# Fitting a helical minibinder to an ImmA/IrrE metallo-endopeptidase

A loop tyrosine, flanked by two phenylalanines and an isoleucine from the binder, marks this site on the ImmA/IrrE family metallo-endopeptidase of Streptococcus uberis. Nearby lie aromatic strand residues and an acidic loop. The binder, 88 residues long, meets this surface with its first two helices.

Target: MTAEELCESHGIPIYYFEGNDIDKEGIYNPYYNAIAINSNLDGIKKKKVIYHEFGHKDHTINFYNIHREKAEAQANRKMIRCLLEEYLPQLEDISEFNYIQFMEFAELTTNAEEAIILEELRKLVGN

Starting design: MEEILRKAVKAYTRVILNLFFYLGENFPGAGIEEFERFKKIYEMAEKAKTEEDLEEVLKELKELIEAIAKLIEKLEKEKAKEEGNEGN

In silico complex, binder last:
Amino acid sequence: MTAEELCESHGIPIYYFEGNDIDKEGIYNPYYNAIAINSNLDGIKKKKVIYHEFGHKDHTINFYNIHREKAEAQANRKMIRCLLEEYLPQLEDISEFNYIQFMEFAELTTNAEEAIILEELRKLVGN
Amino acid sequence: MEEILRKAVKAYTRVILNLFFYLGENFPGAGIEEFERFKKIYEMAEKAKTEEDLEEVLKELKELIEAIAKLIEKLEKEKAKEEGNEGN
């Protein structure tokens, strides 16, 4: 299931735009329940931005305005979870999972992101 | 030419998406019909195969931008009258 298919399955259409908006690669519009993505993104970078904005679907406008940093952290966690949900089925056996290879695939680099990967993996596999 | 037209369509799409953000934030509940019209135009753009198709999409986008701008102008004018007793 592609990132676009995931969003569509939740009733969230994606619209691609072009422009030199340096501060915005994507945005979730809560007023019309839609995601806008800069068309200059491709590959894994595009997918990460789509999943991040998808993570905002459960944030009320009030929550986002009051708890912006927390909302962004939750969206980042959701993005990592979505990437894991996509990545794990490609393995013959879950015991083959290597978080370093996953981080290279997902272009994740920080200790904080590593910790999130391990936490979300445990939730997905039940341990 | 086709590549330039496709870039222009995406540039106008950016304008419209920003207008919808403004409209939703400042006038909740407004713009529903305009957003449905945008969805149809976006589908036209996805199905566009020729330069004539893309030129029609651009025309539709320009007309929609104008319609949204007029809607916003009316809504702001109405809001100003409610907050004050003078229209200008």
């Amino acid at each position: 299931m592609t990132a676009e298919e995931l969003c569509e399955s939740h009733g969230i259409p994606i619209y691609y735009f072009e422009g030199n908006d340096i501060d915005k690669e994507g945005i979730y519009n809560p007023y019309y329940n839609a995601i806008a993505i800069n068309s200059n993104l491709d590959g894994i970078k595009k997918k990460k931005v789509i999943y991040h904005e998808f993570g905002h679907k459960d944030h009320t406008i009030n929550f986002y305005n009051i708890h912006r940093e927390k909302a962004e952290a939750q969206a980042n966690r959701k993005m990592i979870r979505c990437l894991l949900e996509e990545y794990l089925p490609q393995l013959e056996d879950i015991s083959e999972f290597n978080y370093i290879q996953f981080m290279e695939f997902a272009e994740l680099t920080t200790n904080a992101e590593e910790a999130i990967i391990l936490e979300e993996l445990r939730k997905l596999v039940g341990n | 030419m086709e590549e330039i037209l496709r870039k222009a369509v995406k540039a106008y799409t950016r304008v419209i998406l920003n207008l919808f953000f403004y409209l939703g934030e400042n006038f909740p509940g407004a713009g529903i019909e305009e957003f449905e019209r945008f969805k149809k135009i976006y589908e036209m753009a996805e199905k566009a195969k020729t330069e004539e198709d893309l030129e029609e999409v651009l025309k539709e986008l320009k007309e929609l931008i104008e319609a949204i701008a007029k809607l916003i102008e009316k809504l702001e004018k109405e809001k100003a009258k409610e907050e004050g007793n003078e229209g200008n």

All structures and effects on binding described here are computed, not measured. Each candidate is made from the working design, the best so far. Target residues are labelled as such, and all others belong to the binder.

## The aromatic strand and the tyrosine loop

The first candidate changes Lys7 to Phe, Lys10 to Pro, Leu23 to Ala and Tyr42 to Phe. Lys7 grazes target Glu18, with which Lys10 shares a backbone hydrogen bond. Leu23 brushes target Tyr32, while Tyr42 rests on target Tyr15 and hydrogen-bonds to the backbone of target Tyr16. The candidate ranks far lower, with no reliable pose. Proline may distort helix 1, and phenylalanine lacks tyrosine's hydroxyl.

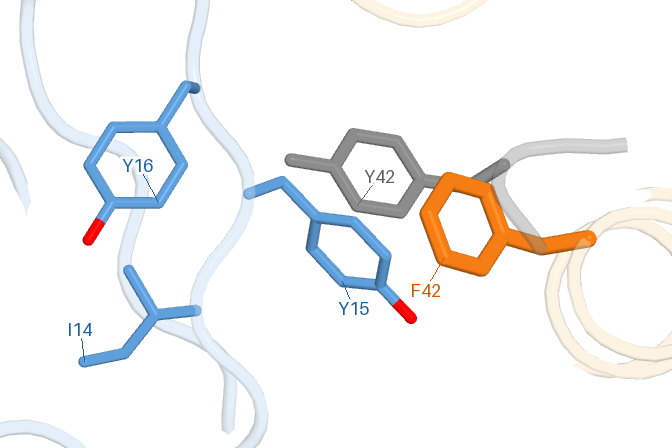
Tyr42 to Phe, with the old side chain gray, the new one orange, and target Ile14, Tyr15 and Tyr16 blue. The close-ups each come from a single predicted structure, whose polar contacts are dashed; a bond that most other predictions lack is treated as absent in the text.

Ile32 to Asp replaces a side chain lying against target Tyr32. The change is predicted to boost binding and is kept. Aspartate hardly reaches that ring and Ala30 loses its backbone hydrogen bond there, but Arg14 gains one to the backbone of target Glu18. A negative charge may suit this spot near the start of helix 2.

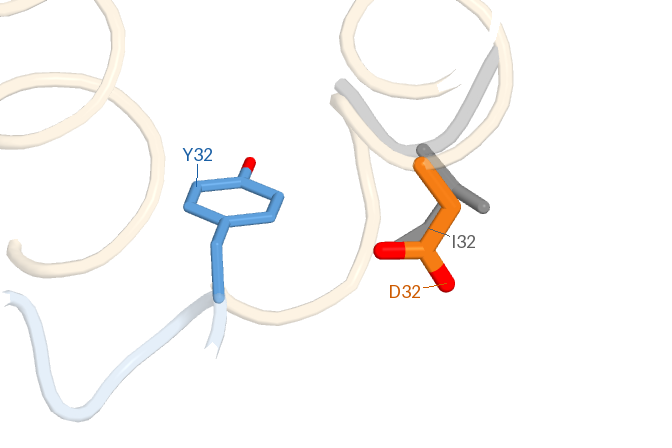
Ile32 to Asp beside target Tyr32.

Next come Lys10 to Phe, Leu23 to Met and Tyr42 to Gln. The old residues touch, respectively, target Phe17, Glu18 and Ser39; target Tyr32, lightly; and target Tyr15 and Tyr16. Predicted binding diminishes sharply. Phe10 keeps the backbone bond and Met23 stays peripheral, but Gln42 loses the bond to target Tyr16, a plausible part of the cost.

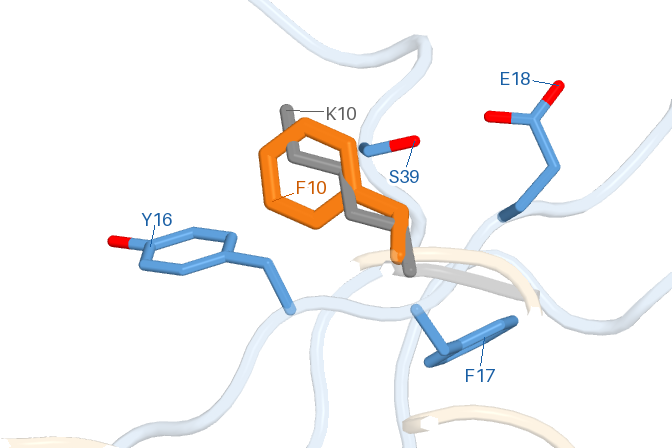
Lys10 to Phe among target Tyr16, Phe17, Glu18 and Ser39.

Glu25 to Asn alters a helix 1 residue that leans on target Tyr31. This candidate ranks lower. Asparagine keeps the contact and even adds a hydrogen bond, so the contacts do not explain the loss.

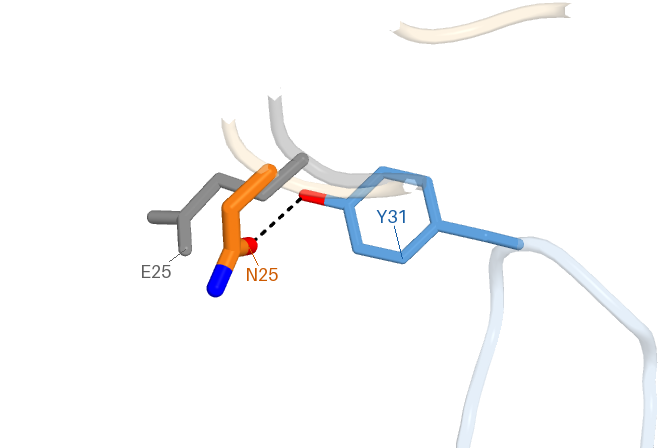
Glu25 to Asn beside target Tyr31.

Another candidate combines Lys10 to Ala, Arg14 to Gly, Phe21 to Met and Phe35 to Asp. Lys10 and Arg14 both meet target Phe17 and Glu18, and Arg14 pairs with target Asp23. Phe21 covers target Ile27 through Tyr31, and Phe35 spans target Tyr15 and Tyr32. The combination ranks lower. Packing shrinks at every replaced position, with Asp35 leaving target Tyr15, so reduced aromatic coverage may contribute.

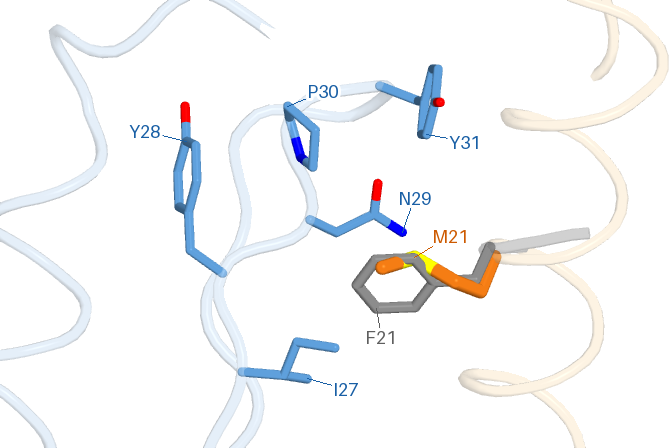
Phe21 to Met against target Ile27 through Tyr31.

Tyr42 to His changes only the helix 2 ring that meets target Tyr15 and Tyr16. It is predicted to diminish binding. Histidine still lies against target Tyr15 but loses the bond to the target Tyr16 backbone, suggesting that the reach of tyrosine's hydroxyl matters.

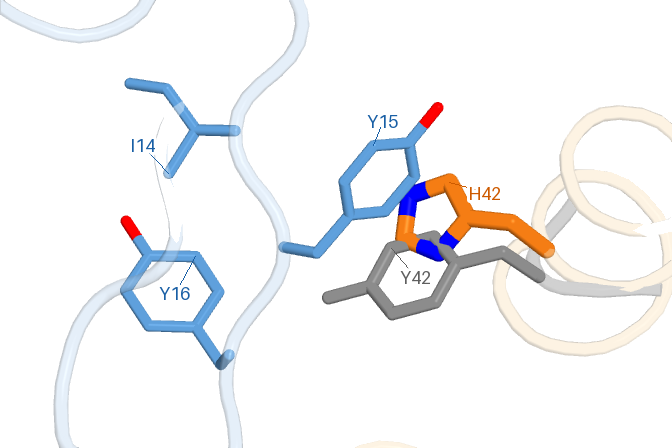
Tyr42 to His beside target Ile14, Tyr15 and Tyr16.

## The acidic loop and its aromatic neighbours

Lys10 to Glu, Phe20 to Trp and Phe38 to Leu alter contacts with target Glu18, Tyr32 and Tyr15, respectively. The candidate ranks far lower and cannot be placed with confidence. Repulsion between the glutamates and poorer ring packing are both possible causes.

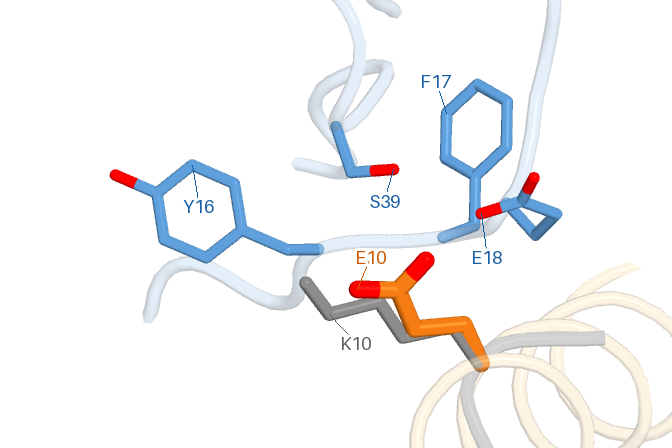
Lys10 to Glu, laid onto the earlier pose, near target Tyr16, Phe17, Glu18 and Ser39.

Arg14 to Gly, Ile16 to Ala, Asn18 to Arg and Glu25 to Asn all fall in helix 1. Arg14 engages target Phe17, Glu18 and Asp23, Glu25 meets target Tyr31, and the others have no lasting contact. This candidate ranks higher and becomes the working design.

Arg18 now lies against target Asp21, Gly14 and Asn25 only skim the target, and Ala16 stays clear. Relocating the arginine may suit the acidic loop, although no replacement is isolated. Gly14 and Asn25 both appear in earlier, lower-ranking candidates, so a replacement's company matters.

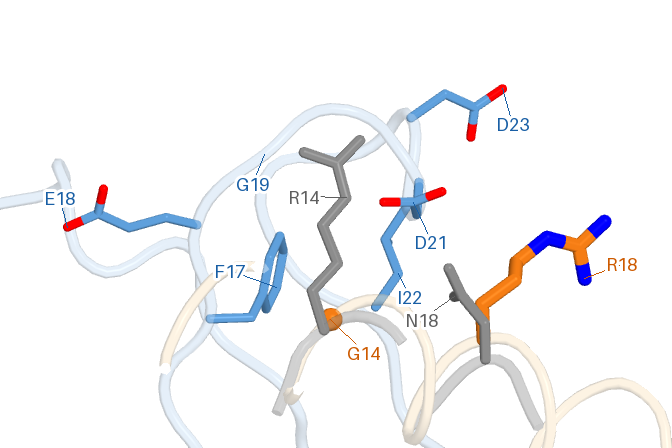
Arg14 to Gly and Asn18 to Arg near target Phe17, Glu18, Asp21 and Asp23.

The next candidate carries Ala11 to Ser, Gly14 to Pro, Leu17 to Lys and Phe35 to Ile. Ala11 and Gly14 skim the acidic loop, Leu17 sits on target Tyr15 and Phe17, and Phe35 on target Tyr15 and Tyr32. Predicted binding falls steeply, and no dependable pose emerges. Proline within a helix and a charge in a hydrophobic contact are likely liabilities.

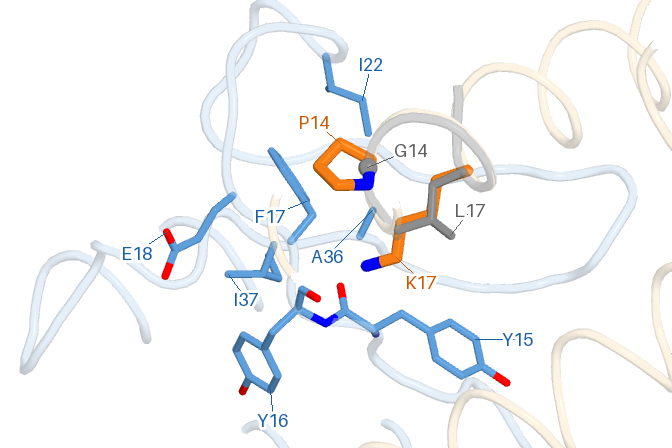
Leu17 to Lys and Gly14 to Pro, laid onto the earlier pose, near target Tyr15, Phe17 and Ile22.

Lys7 to His, Lys10 to Arg and Tyr42 to Phe follow. Lys7 forms a salt bridge with target Glu18, Lys10 lies along target Tyr16 through Glu18 and Ser39, and Tyr42 bonds to target Tyr16. The candidate ranks lower. His7 hydrogen-bonds to target Glu18 and Arg10 takes over the salt bridge, but this apparently cannot offset narrower packing at position 10 and the bond missing from Phe42.

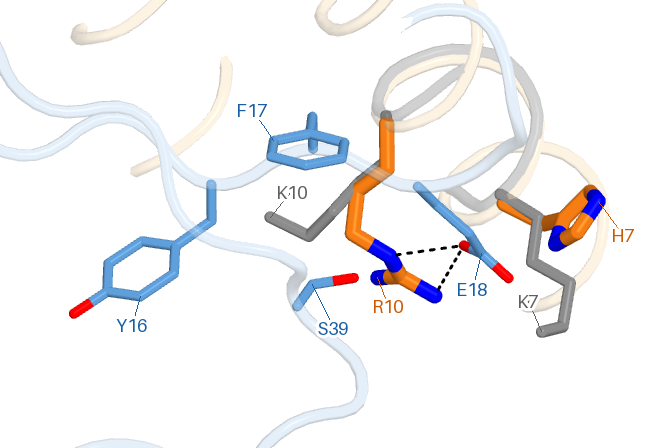
Lys10 to Arg and Lys7 to His near target Tyr16, Phe17, Glu18 and Ser39.

Lys10 to Tyr, Arg18 to Leu, Phe21 to Ile and Phe38 to Ala affect contacts with target Glu18, Asp21, Ile27 and Tyr15, respectively. The result ranks far lower, its pose uncertain. Removing two rings and a positive charge beside the acidic loop may be too costly.

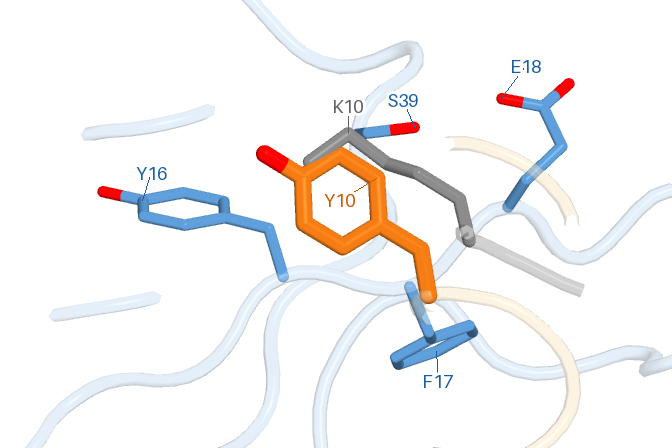
Lys10 to Tyr near target Tyr16, Phe17, Glu18 and Ser39.

Arg18 to Gln, Phe35 to Leu and Lys39 to Gln come together. Arg18 touches target Asp21, the other two meet target Tyr15, and Phe35 also reaches target Tyr32. They are predicted to diminish binding greatly, leaving no trustworthy pose. Loss of a ring and of positive charge may again contribute.

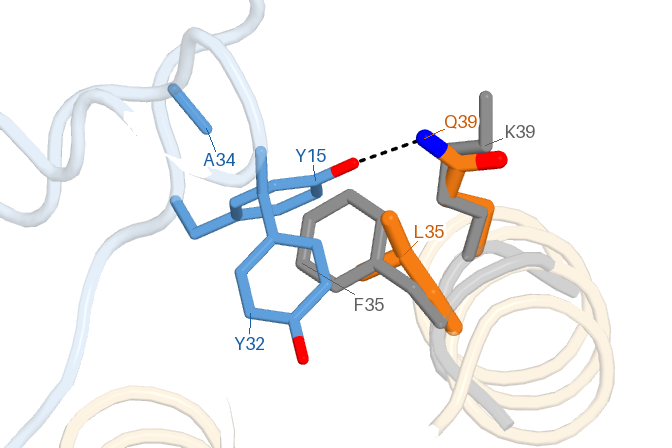
Phe35 to Leu and Lys39 to Gln near target Tyr15, Tyr32 and Ala34.

## Helix 1 and the surrounding scaffold

Leu61 to Tyr changes a helix 3 residue with no steady target contact. The ranking is essentially unchanged, and the replacement is not kept. Thr13 gains contact with target Phe17, but Tyr61 stays off the interface, which probably explains the tolerance.

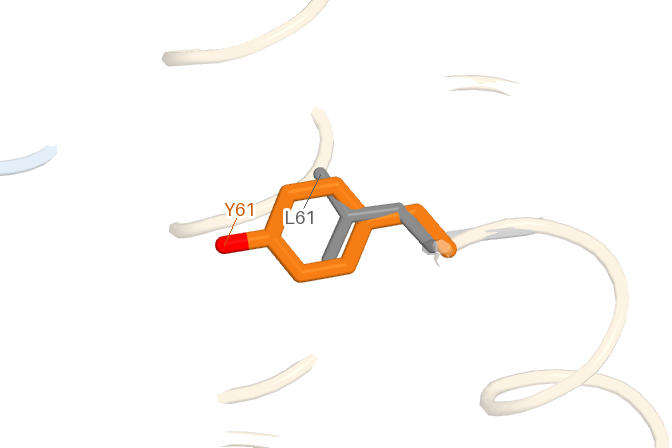
Leu61 to Tyr, with no target residue close enough to draw.

Lys7 to Asn and Lys10 to Gln, both at contacts with target Glu18, accompany Phe20 to Trp. Phe20 rests against target Tyr32 and makes a backbone hydrogen bond to target Asn29. The candidate ranks far lower and has no reliable placement. The lost lysine charges or the larger ring could be responsible.

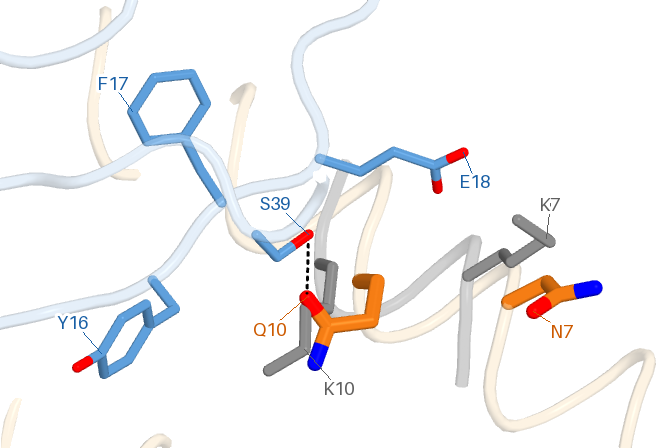
Lys10 to Gln and Lys7 to Asn near target Tyr16, Phe17, Glu18 and Ser39.

Tyr12 to Lys, Glu33 to Lys and Leu61 to Tyr change a residue in each helix, none in steady contact with the target. Together they are predicted to boost binding, and all are carried forward. The new side chains also stay clear, yet hydrogen bonds appear from Asp32 and the Gly29 backbone to target Tyr31, and from the Gly31 backbone to target Tyr32. The benefit seems indirect, perhaps through overall charge or a resettled turn between the helices. Since Tyr61 alone is neutral, one or both lysines probably contribute.

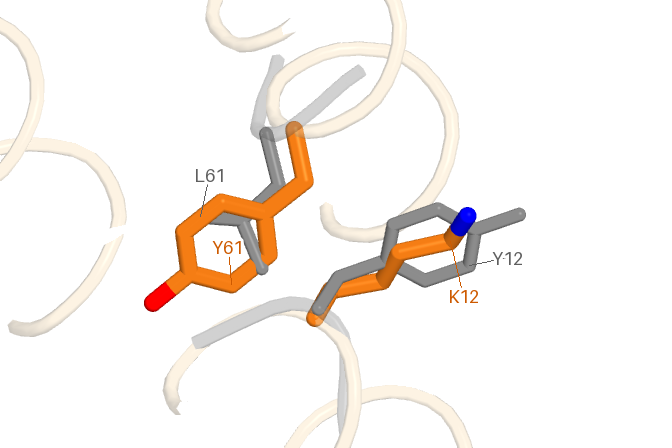
Tyr12 to Lys and Leu61 to Tyr, with no target residue close enough to draw.

The next replacements are Lys10 to Tyr, Phe20 to Trp and Gly24 to Phe. Lys10 meets target Glu18 and Ser39, Phe20 meets target Asn29 and Tyr32, and Gly24 grazes target Tyr31, Tyr32 and Ile61. This candidate ranks far lower, without a convincing pose. Every replacement adds bulk, so crowding is plausible.

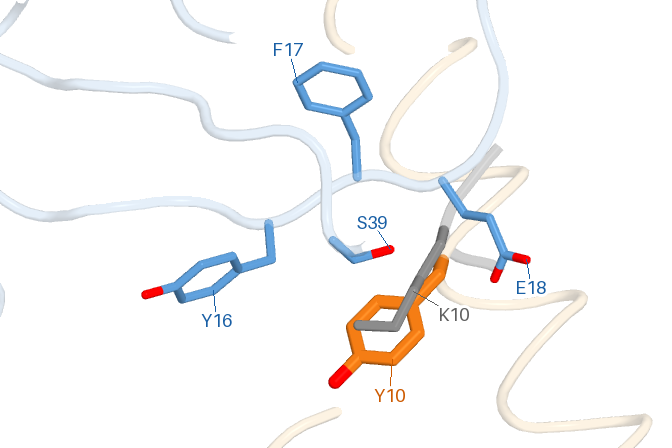
Lys10 to Tyr beside target Tyr16, Phe17, Glu18 and Ser39.

Phe20 to Trp now appears alone, at the contact with target Asn29 and Tyr32. Predicted binding diminishes sharply. Tryptophan still touches target Tyr32, but the backbone bond to target Asn29 disappears, as does the bond from Asp32 to target Tyr31. The larger ring probably disturbs the fit against this loop, and may also burden the earlier candidates that carry it.

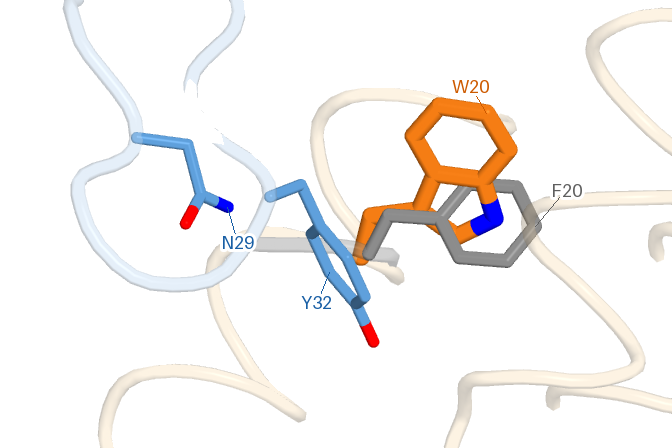
Phe20 to Trp beside target Asn29 and Tyr32.

Lys10 to Asn shortens a side chain lying against target Glu18 and Ser39. The candidate ranks about level, so the working design keeps lysine. Asparagine leaves target Ser39 but preserves the backbone bond to target Glu18 and adds another hydrogen bond to it, suggesting that a positive charge is dispensable here.

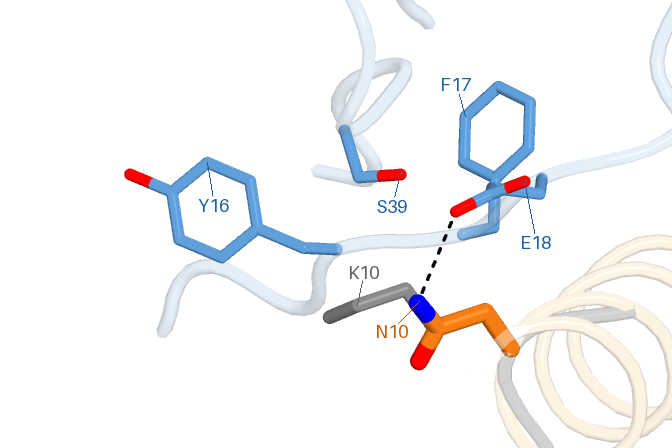
Lys10 to Asn among target Tyr16, Phe17, Glu18 and Ser39.

## The whole interface

The best design ranks far higher than the start and has a confidently predicted interface. It carries Tyr12 to Lys, Arg14 to Gly, Ile16 to Ala, Asn18 to Arg, Glu25 to Asn, Ile32 to Asp, Glu33 to Lys and Leu61 to Tyr.

Final design: MEEILRKAVKAKTGVALRLFFYLGNNFPGAGDKEFERFKKIYEMAEKAKTEEDLEEVLKEYKELIEAIAKLIEKLEKEKAKEEGNEGN

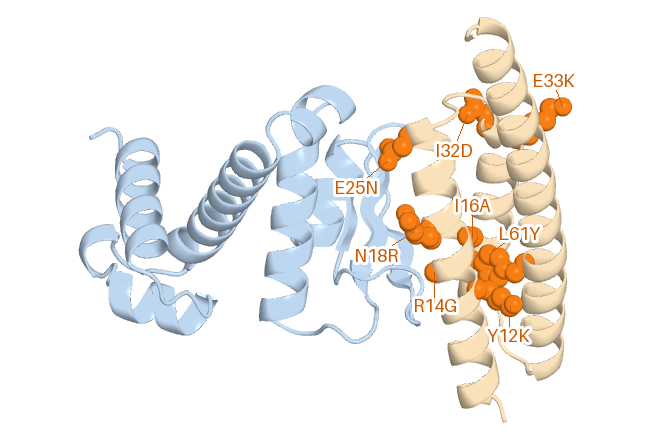
The final complex, with the target pale blue, the binder pale orange and side chains that differ from the start as orange spheres.

The predictions favor a hydrophobic centre: Leu17 on target Tyr15 and Phe17, Phe21 on target Ile27 and Asn29, Phe20 and Phe35 on target Tyr32, and Phe38 and Tyr42 on target Tyr15. Single replacements support phenylalanine at position 20 and tyrosine, with its bond to the target backbone, at 42. Evidence for the others comes only from combinations.

At the rim, the predictions favor polar residues: Lys7 and Arg18 facing target Glu18 and Asp21, Asp32 beside target Tyr31, and lysine or asparagine at position 10 with its backbone bond intact. They disfavor tryptophan at 20 and, less certainly, proline within helix 1 or smaller or charged side chains in the hydrophobic centre.